Biochemist: Which surface of the target does this binder cover?

Structural biologist: A mostly helical face of a phospholipase D-like domain-containing protein from Deinococcus, where hydrophobic side chains are bordered by arginines and a loop. The structures and changes in binding are all computed, not measured.

Biochemist: The target sequence is: MTTAGAQASPRVALNVAVNLIARAQNSLLIYAPTMQNPEVTTAYRQAVARDVTTVIITTPEAVRQGSRNERVVQVAFAGWDTEVTQLYAPNVTNAATSVPFVVIDETFALVGRNLTRIPLPGDSVQVDLVRDPKIVASLVKWVKANAQANPQVDLLKWFSNRLKRS

The starting minibinder, 87 residues long, is: DPEVERLRKKLWRLFGMQVSQLMIQNLAQEEIEKKQAEGKEENKKIIAGNRRIIADAQAIYDGIKPEAFKVEEQYEEAKARAAAANQ

Here is the predicted structure of the unmutated complex.
Amino acid sequence: MTTAGAQASPRVALNVAVNLIARAQNSLLIYAPTMQNPEVTTAYRQAVARDVTTVIITTPEAVRQGSRNERVVQVAFAGWDTEVTQLYAPNVTNAATSVPFVVIDETFALVGRNLTRIPLPGDSVQVDLVRDPKIVASLVKWVKANAQANPQVDLLKWFSNRLKRS
Amino acid sequence: DPEVERLRKKLWRLFGMQVSQLMIQNLAQEEIEKKQAEGKEENKKIIAGNRRIIADAQAIYDGIKPEAFKVEEQYEEAKARAAAANQ
């Protein structure tokens, strides 16, 4: 008798998740309402440096200049241009996607708040590894639907406006 | 339009350099806030060091700004010329 059936989904240490992101081959589809985790930021930049295409869904608050969340826009700049990295900030609140995620190569996903925050002292620094094809397909569909329904954030215009504020 | 694309790439490079300096400042500011919350006298040198990092990054950011403004203006003018040519 095993207790294997008691586990809903595997978890992986954050450093494993970071390596999986950095080794993406084809695509990263991301929901990130914030981005304060420097290791994840570095992994994303490594993938983008190899021309892995990325789509980032964030929030209107994250793209409002002067917000504490504007770091998502700064991370998106690391993607070189709009053909490699696209950023969208839909107005739609979606409770089913309140937890950050990264879909890698449309084949599996990393899910959890530790993807976008600095872990608190004493936290178990893990995220969920999701391989269920139905769940992965639902996340992919959600990202692509939001990208299709919304204009891209114009990153050059955004930063030009930031320069004018200072 | 080749001129628009050339200027777009140049502007992206200049803004990317400035963004790198903002990311350095964000990390240094978070370290300052973490050490201030600990409230330890021994952290004063660490806090001062991170304030210097922020100041140095800001100076690089500011040093890029005049060229970034110039290229941004050239880029917008080139876009307007290309749009007018297409009518």
């Amino acid at each position: 008798m095993t207790t294997a059936g008691a586990q809903a989904s595997p978890r992986v240490a954050l450093n494993v998740a970071v390596n999986l992101i950095a080794r993406a081959q084809n695509s990263l589809l991301i929901y990130a309402p914030t981005m304060q985790n420097p290791e994840v930021t570095t992994a994303y930049r490594q993938a983008v440096a190899r021309d892995v295409t990325t789509v980032i869904i964030t929030t209107p608050e994250a793209v409002r200049q002067g917000s504490r969340n504007e770091r998502v826009v700064q991370v998106a700049f690391a993607g070189w241009d709009t053909e490699v990295t696209q950023l969208y900030a839909p107005n739609v609140t979606n409770a089913a996607t309140s937890v950050p995620f990264v879909v890698i190569d449309e084949t599996f996903a990393l899910v959890g708040r530790n993807l976008t925050r600095i872990p608190l002292p004493g936290d178990s620094v893990q995220v969920d590894l999701v391989r269920d094809p139905k769940i992965v397909a639902s996340l992919v569909k959600w990202v692509k639907a939001n990208a299709q329904a919304n204009p891209q954030v114009d990153l050059l215009k955004w930063f030009s406006n930031r320069l004018k504020r200072s | 339009d080749p001129e628009v694309e050339r200027l777009r790439k140049k502007l992206w490079r200049l803004f990317g350099m400035q963004v790198s300096q903002l990311m350095i400042q964000n990390l240094a500011q978070e370290e300052i806030e973490k050490k201030q919350a600990e409230g330890k006298e021994e952290n004063k040198k660490i806090i001062a060091g991170n304030r210097r990092i922020i100041a140095d990054a800001q100076a690089i950011y500011d040093g890029i700004k005049p060229e970034a403004f110039k290229v941004e203006e050239q880029y917008e003018e080139a876009k307007a010329r290309a749009a007018a040519a297409n009518q």

Do F15V and L22H together make it a better or a worse binder?

Structural biologist: On the binder's first helix, F15 lies against target F77, L156, F159, S160 and L163, and L22 against target Q74, F159 and R162. The prediction is a far worse binder, with no reliable bound arrangement. Lost hydrophobic packing is plausible, but neither substitution can be blamed alone.

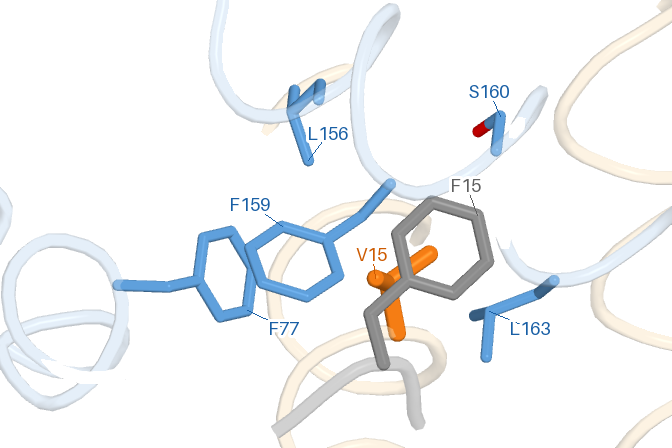
F15V, with the old side chain gray, the new one orange, and target F77, L156, F159, S160 and L163 blue. Only one of the repeated predictions is pictured each time, with dashes for its possible hydrogen bonds; the text counts only contacts that most of the models share.

Biochemist: Is R8D stronger or weaker than the reference, our best design so far?

Structural biologist: That is still the starting design, where R8 touches target L156. The variant is predicted to be much weaker and cannot be placed with certainty. Aspartate may be repelled by the target's nearby D81.

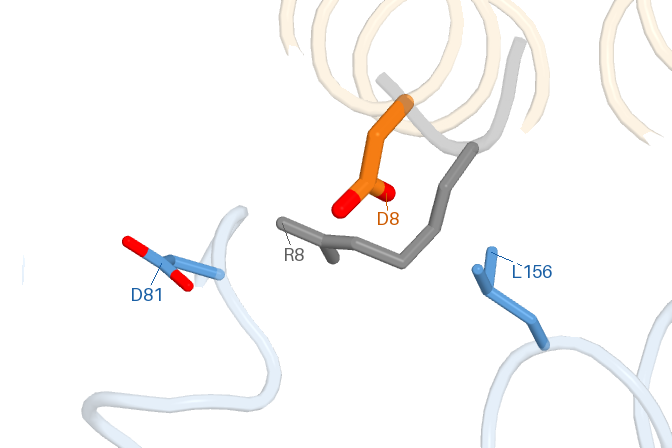
R8D, with target D81 and L156.

Biochemist: Which way does affinity move with M23F?

Structural biologist: M23 only grazes target T41, R45 and Q74. Predicted affinity moves upward, making this the reference. Phenylalanine settles against those residues and T42, probably filling the site better with its rigid ring. Binder S20 also gains a hydrogen bond to target R45, though binder N26 and Y61 lose theirs.

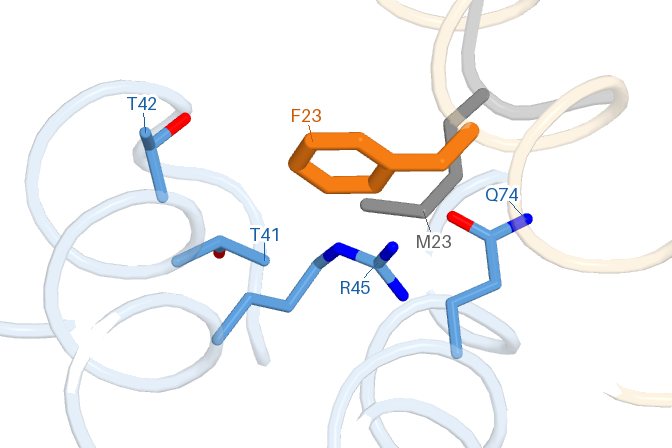
M23F, with target T41, T42, R45 and Q74.

Biochemist: Does F15L improve binding?

Structural biologist: The original ring sits among target F77, L156, F159 and L163. A large regression is predicted, without a dependable complex. Leucine is hydrophobic too, so the ring's size and flatness probably matter.

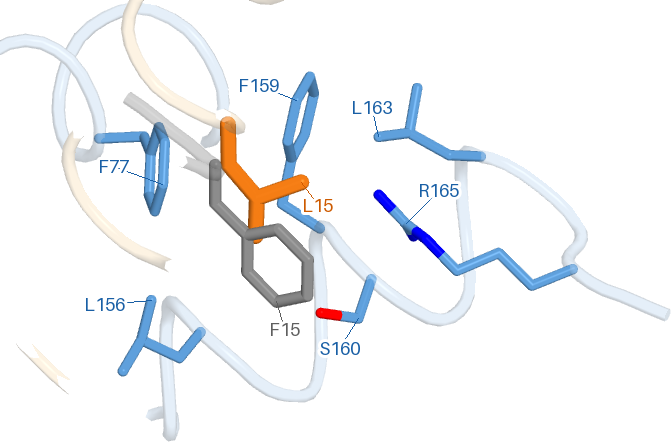
F15L, with target F77, L156, F159 and L163.

Biochemist: Would W12I bind better or worse?

Structural biologist: W12 spreads across target F77, W80, D81, T82, L155 and L156, and hydrogen-bonds to the G79 backbone. The variant is expected to bind worse. Isoleucine reaches only target W80, presumably because it lacks the indole's breadth, and its side chain cannot donate that bond.

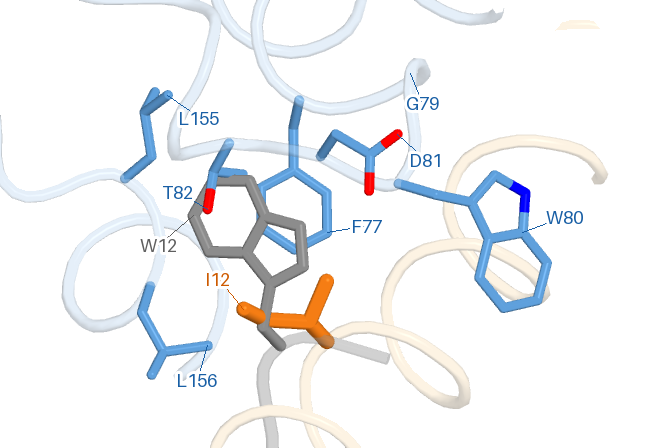
W12I, with target F77, G79, W80 and L156.

Biochemist: Is E30A an improvement or a regression?

Structural biologist: E30 forms a salt bridge with target R71. The variant is a predicted improvement and becomes the reference. Alanine just brushes target P38, while binder N26 regains its hydrogen bond to target Q74. Perhaps the bridge is worth little and alanine steadies the helix.

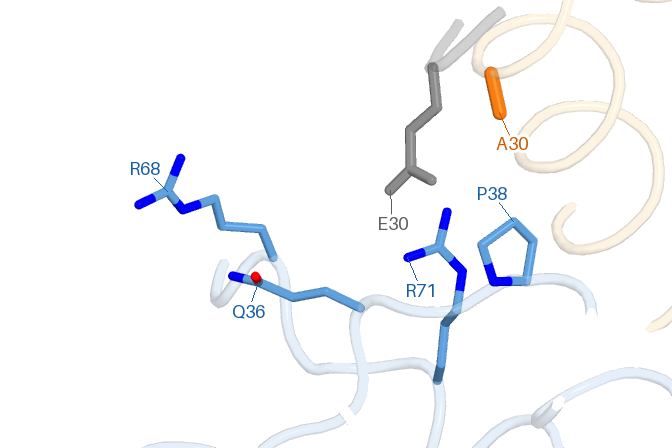
E30A, with target P38 and R71.

Biochemist: Does F69L make a better or a worse binder?

Structural biologist: F69, on the binder's second helix, rests on target L163 and K164. A better binder is predicted, so the substitution is kept. Leucine retains only the L163 contact, and the contacts do not explain the gain.

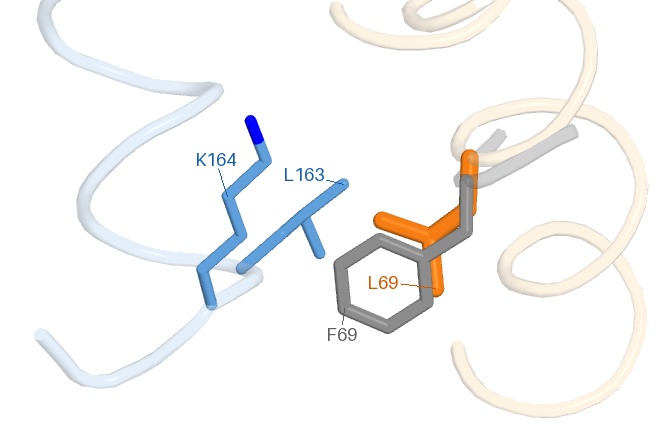
F69L, with target L163 and K164.

Biochemist: Is the variant with W12L and N26T stronger or weaker?

Structural biologist: W12 covers the target's G79 to D81 loop and adjoining helices, while N26 skims target R71 and Q74. Modelled binding is far weaker. Leucine contacts only target W80 and L156, and threonine meets target R71. Losing tryptophan's packing and backbone bonds is a likely cause, given W12I, but N26T may contribute.

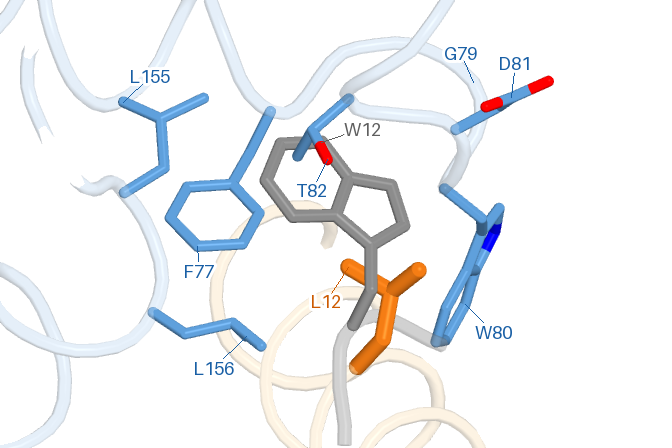
W12L, with target F77, G79, W80 and L156.

Biochemist: Where does V19P take the affinity?

Structural biologist: V19 nestles against target Q74, F77 and F159. Computed affinity falls sharply, and no convincing placement emerges. Proline lacks a backbone amide hydrogen and probably distorts the helix in the middle of the interface.

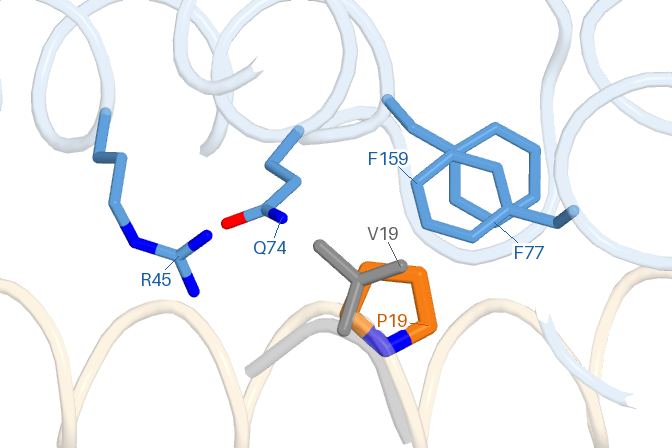
V19P, with target Q74, F77 and F159.

Biochemist: Does S20D represent an improvement?

Structural biologist: S20 hydrogen-bonds to target R45. Predicted binding is neither better nor worse, so serine stays. Aspartate makes a salt bridge with that arginine, but binder F23 loses contact with target Q74. That loss, or the cost of stripping water from the charges, may cancel any benefit.

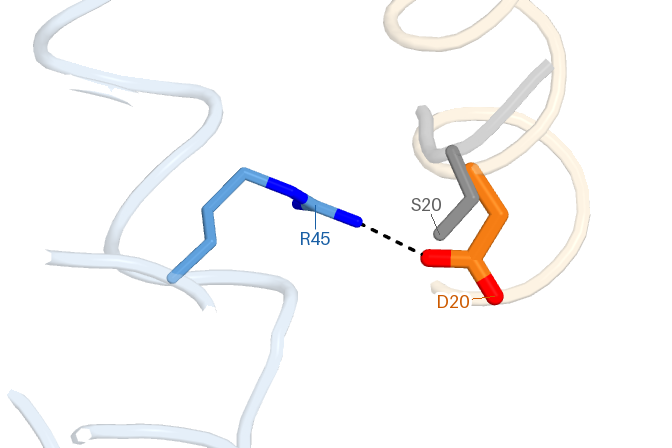
S20D, with target R45.

Biochemist: Would F15D bind better or worse than the reference?

Structural biologist: F15 occupies the patch around target F77 and F159. The variant should bind far worse, by prediction, and has no trustworthy bound structure. Burying a charge among nonpolar side chains would likely compound the loss of the ring.

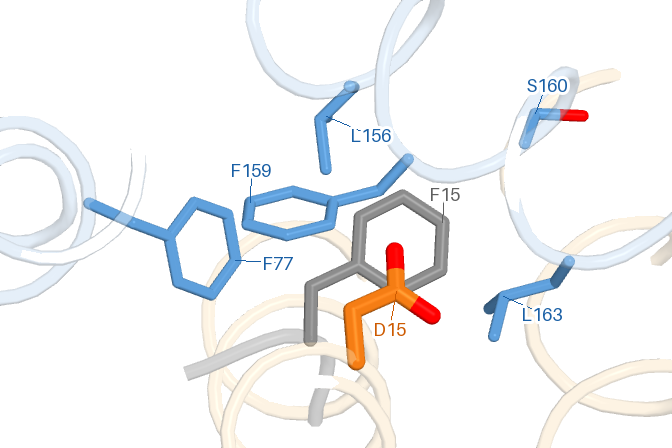
F15D, with target F77, L156, F159 and L163.

Biochemist: Is F23G a step forward or back?

Structural biologist: F23 covers target T41, T42, R45 and Q74. The prediction is a step back. Glycine scarcely reaches Q74, and binder S20 loses its bond to target R45. This again suggests that the site rewards bulk.

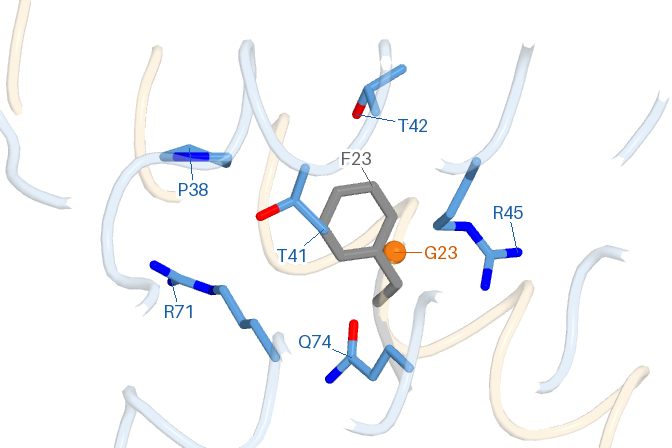
F23G, with target T41, T42, R45 and Q74.

Biochemist: Does F15Q give a better or a worse binder?

Structural biologist: F15 contacts target F77 and the helix bearing L156, F159 and L163. A much worse binder is expected, with no well-defined complex. A flexible, polar amide is apparently no replacement for an aromatic face, even without a charge.

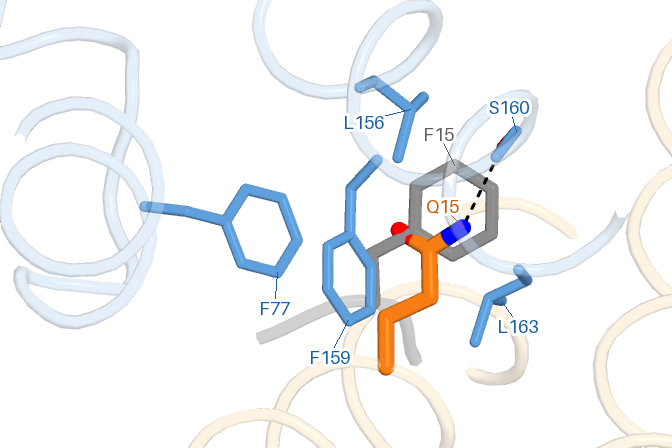
F15Q, with target F77, L156, F159 and L163.

Biochemist: Is binding stronger or weaker with G16S and E72D?

Structural biologist: G16 hardly meets target F77, while E72 touches and hydrogen-bonds to target S160 and pairs with K164. Predicted binding is stronger, and both substitutions enter the reference. Serine bonds to the F77 backbone, aspartate keeps both polar links, and binder Y61 regains its bond to target R162. Replacing glycine may stiffen the helix, and a shorter acid may be easier to hold in place, but their effects are not separated.

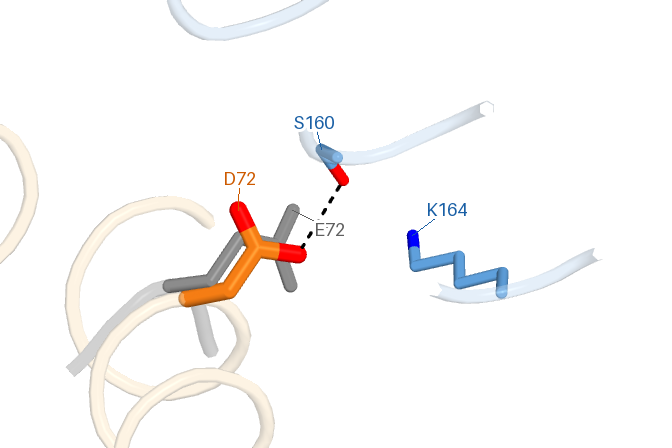
E72D, with target S160 and K164.

Biochemist: In which direction does Y61E move affinity?

Structural biologist: Y61 leans on target F159 and L163, besides bonding to R162. Modelled affinity moves downward. Glutamate forms a salt bridge with that arginine, which seemingly cannot repay the lost ring packing.

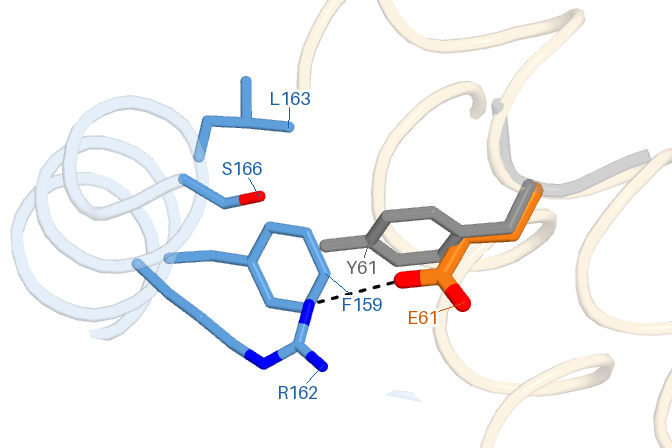
Y61E, with target F159, R162 and L163.

Biochemist: Is S16A an improvement?

Structural biologist: S16 hydrogen-bonds to the backbone of target F77. Computed binding is about the same, and the reference keeps serine. Alanine gives up the bond and makes only glancing contact, suggesting that the hydroxyl contributes little.

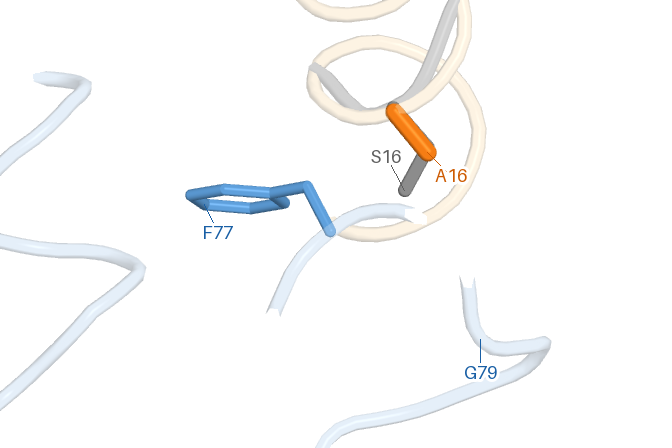
S16A, with target F77 and G79.

Biochemist: Would Y75I bind better or worse?

Structural biologist: Y75 lies against target L156. Binding is predicted to be worse. Isoleucine makes no lasting target contact, probably because it is too short to reach from the second helix.

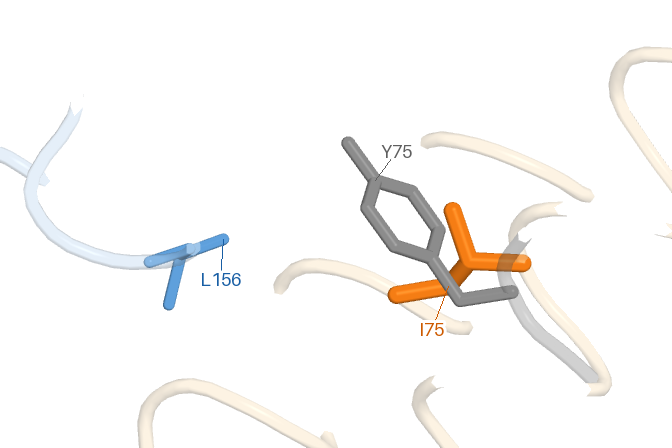
Y75I, with target L156.

Biochemist: Which design ranks best overall?

Structural biologist: The one carrying G16S, M23F, E30A, F69L and E72D. It is predicted to bind far better than the start, with a confidently modelled interface.

Its sequence is: DPEVERLRKKLWRLFSMQVSQLFIQNLAQAEIEKKQAEGKEENKKIIAGNRRIIADAQAIYDGIKPEALKVDEQYEEAKARAAAANQ

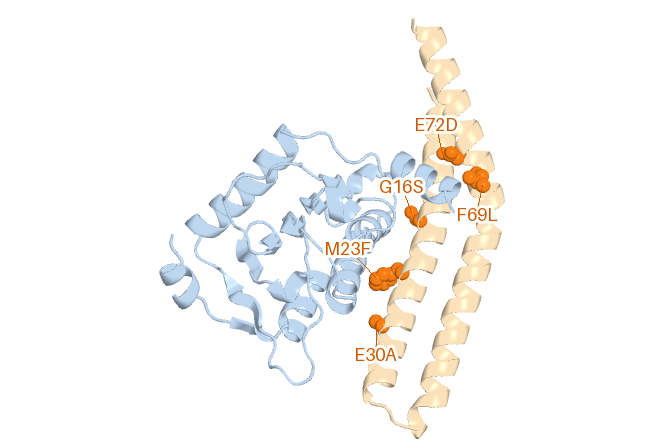
The final complex, with the target pale blue, the binder pale orange and side chains that differ from the start as orange spheres.

Biochemist: What does this target want from a binder?

Structural biologist: The predictions favor aromatic rings along an unbroken first helix: W12 at the target's G79 loop, F15 among target F77, L156, F159 and L163, and F23 beside target T41 and R45, with binder V19 packed between the phenylalanines. On the second helix, they favor tyrosines at 61 and 75 flanking the hydrophobic patch, and leucine over phenylalanine at 69. Alanine suits binder position 30, and serine or alanine at 16 works alongside aspartate at 72.

They argue against shrinking the rings at 12, 15, 23, 61 or 75, above all F15, and against proline at 19 or aspartate at 8. Salt bridges to the target's arginines bring no predicted advantage at binder positions 20, 30 or 61, so close packing should not be traded for them.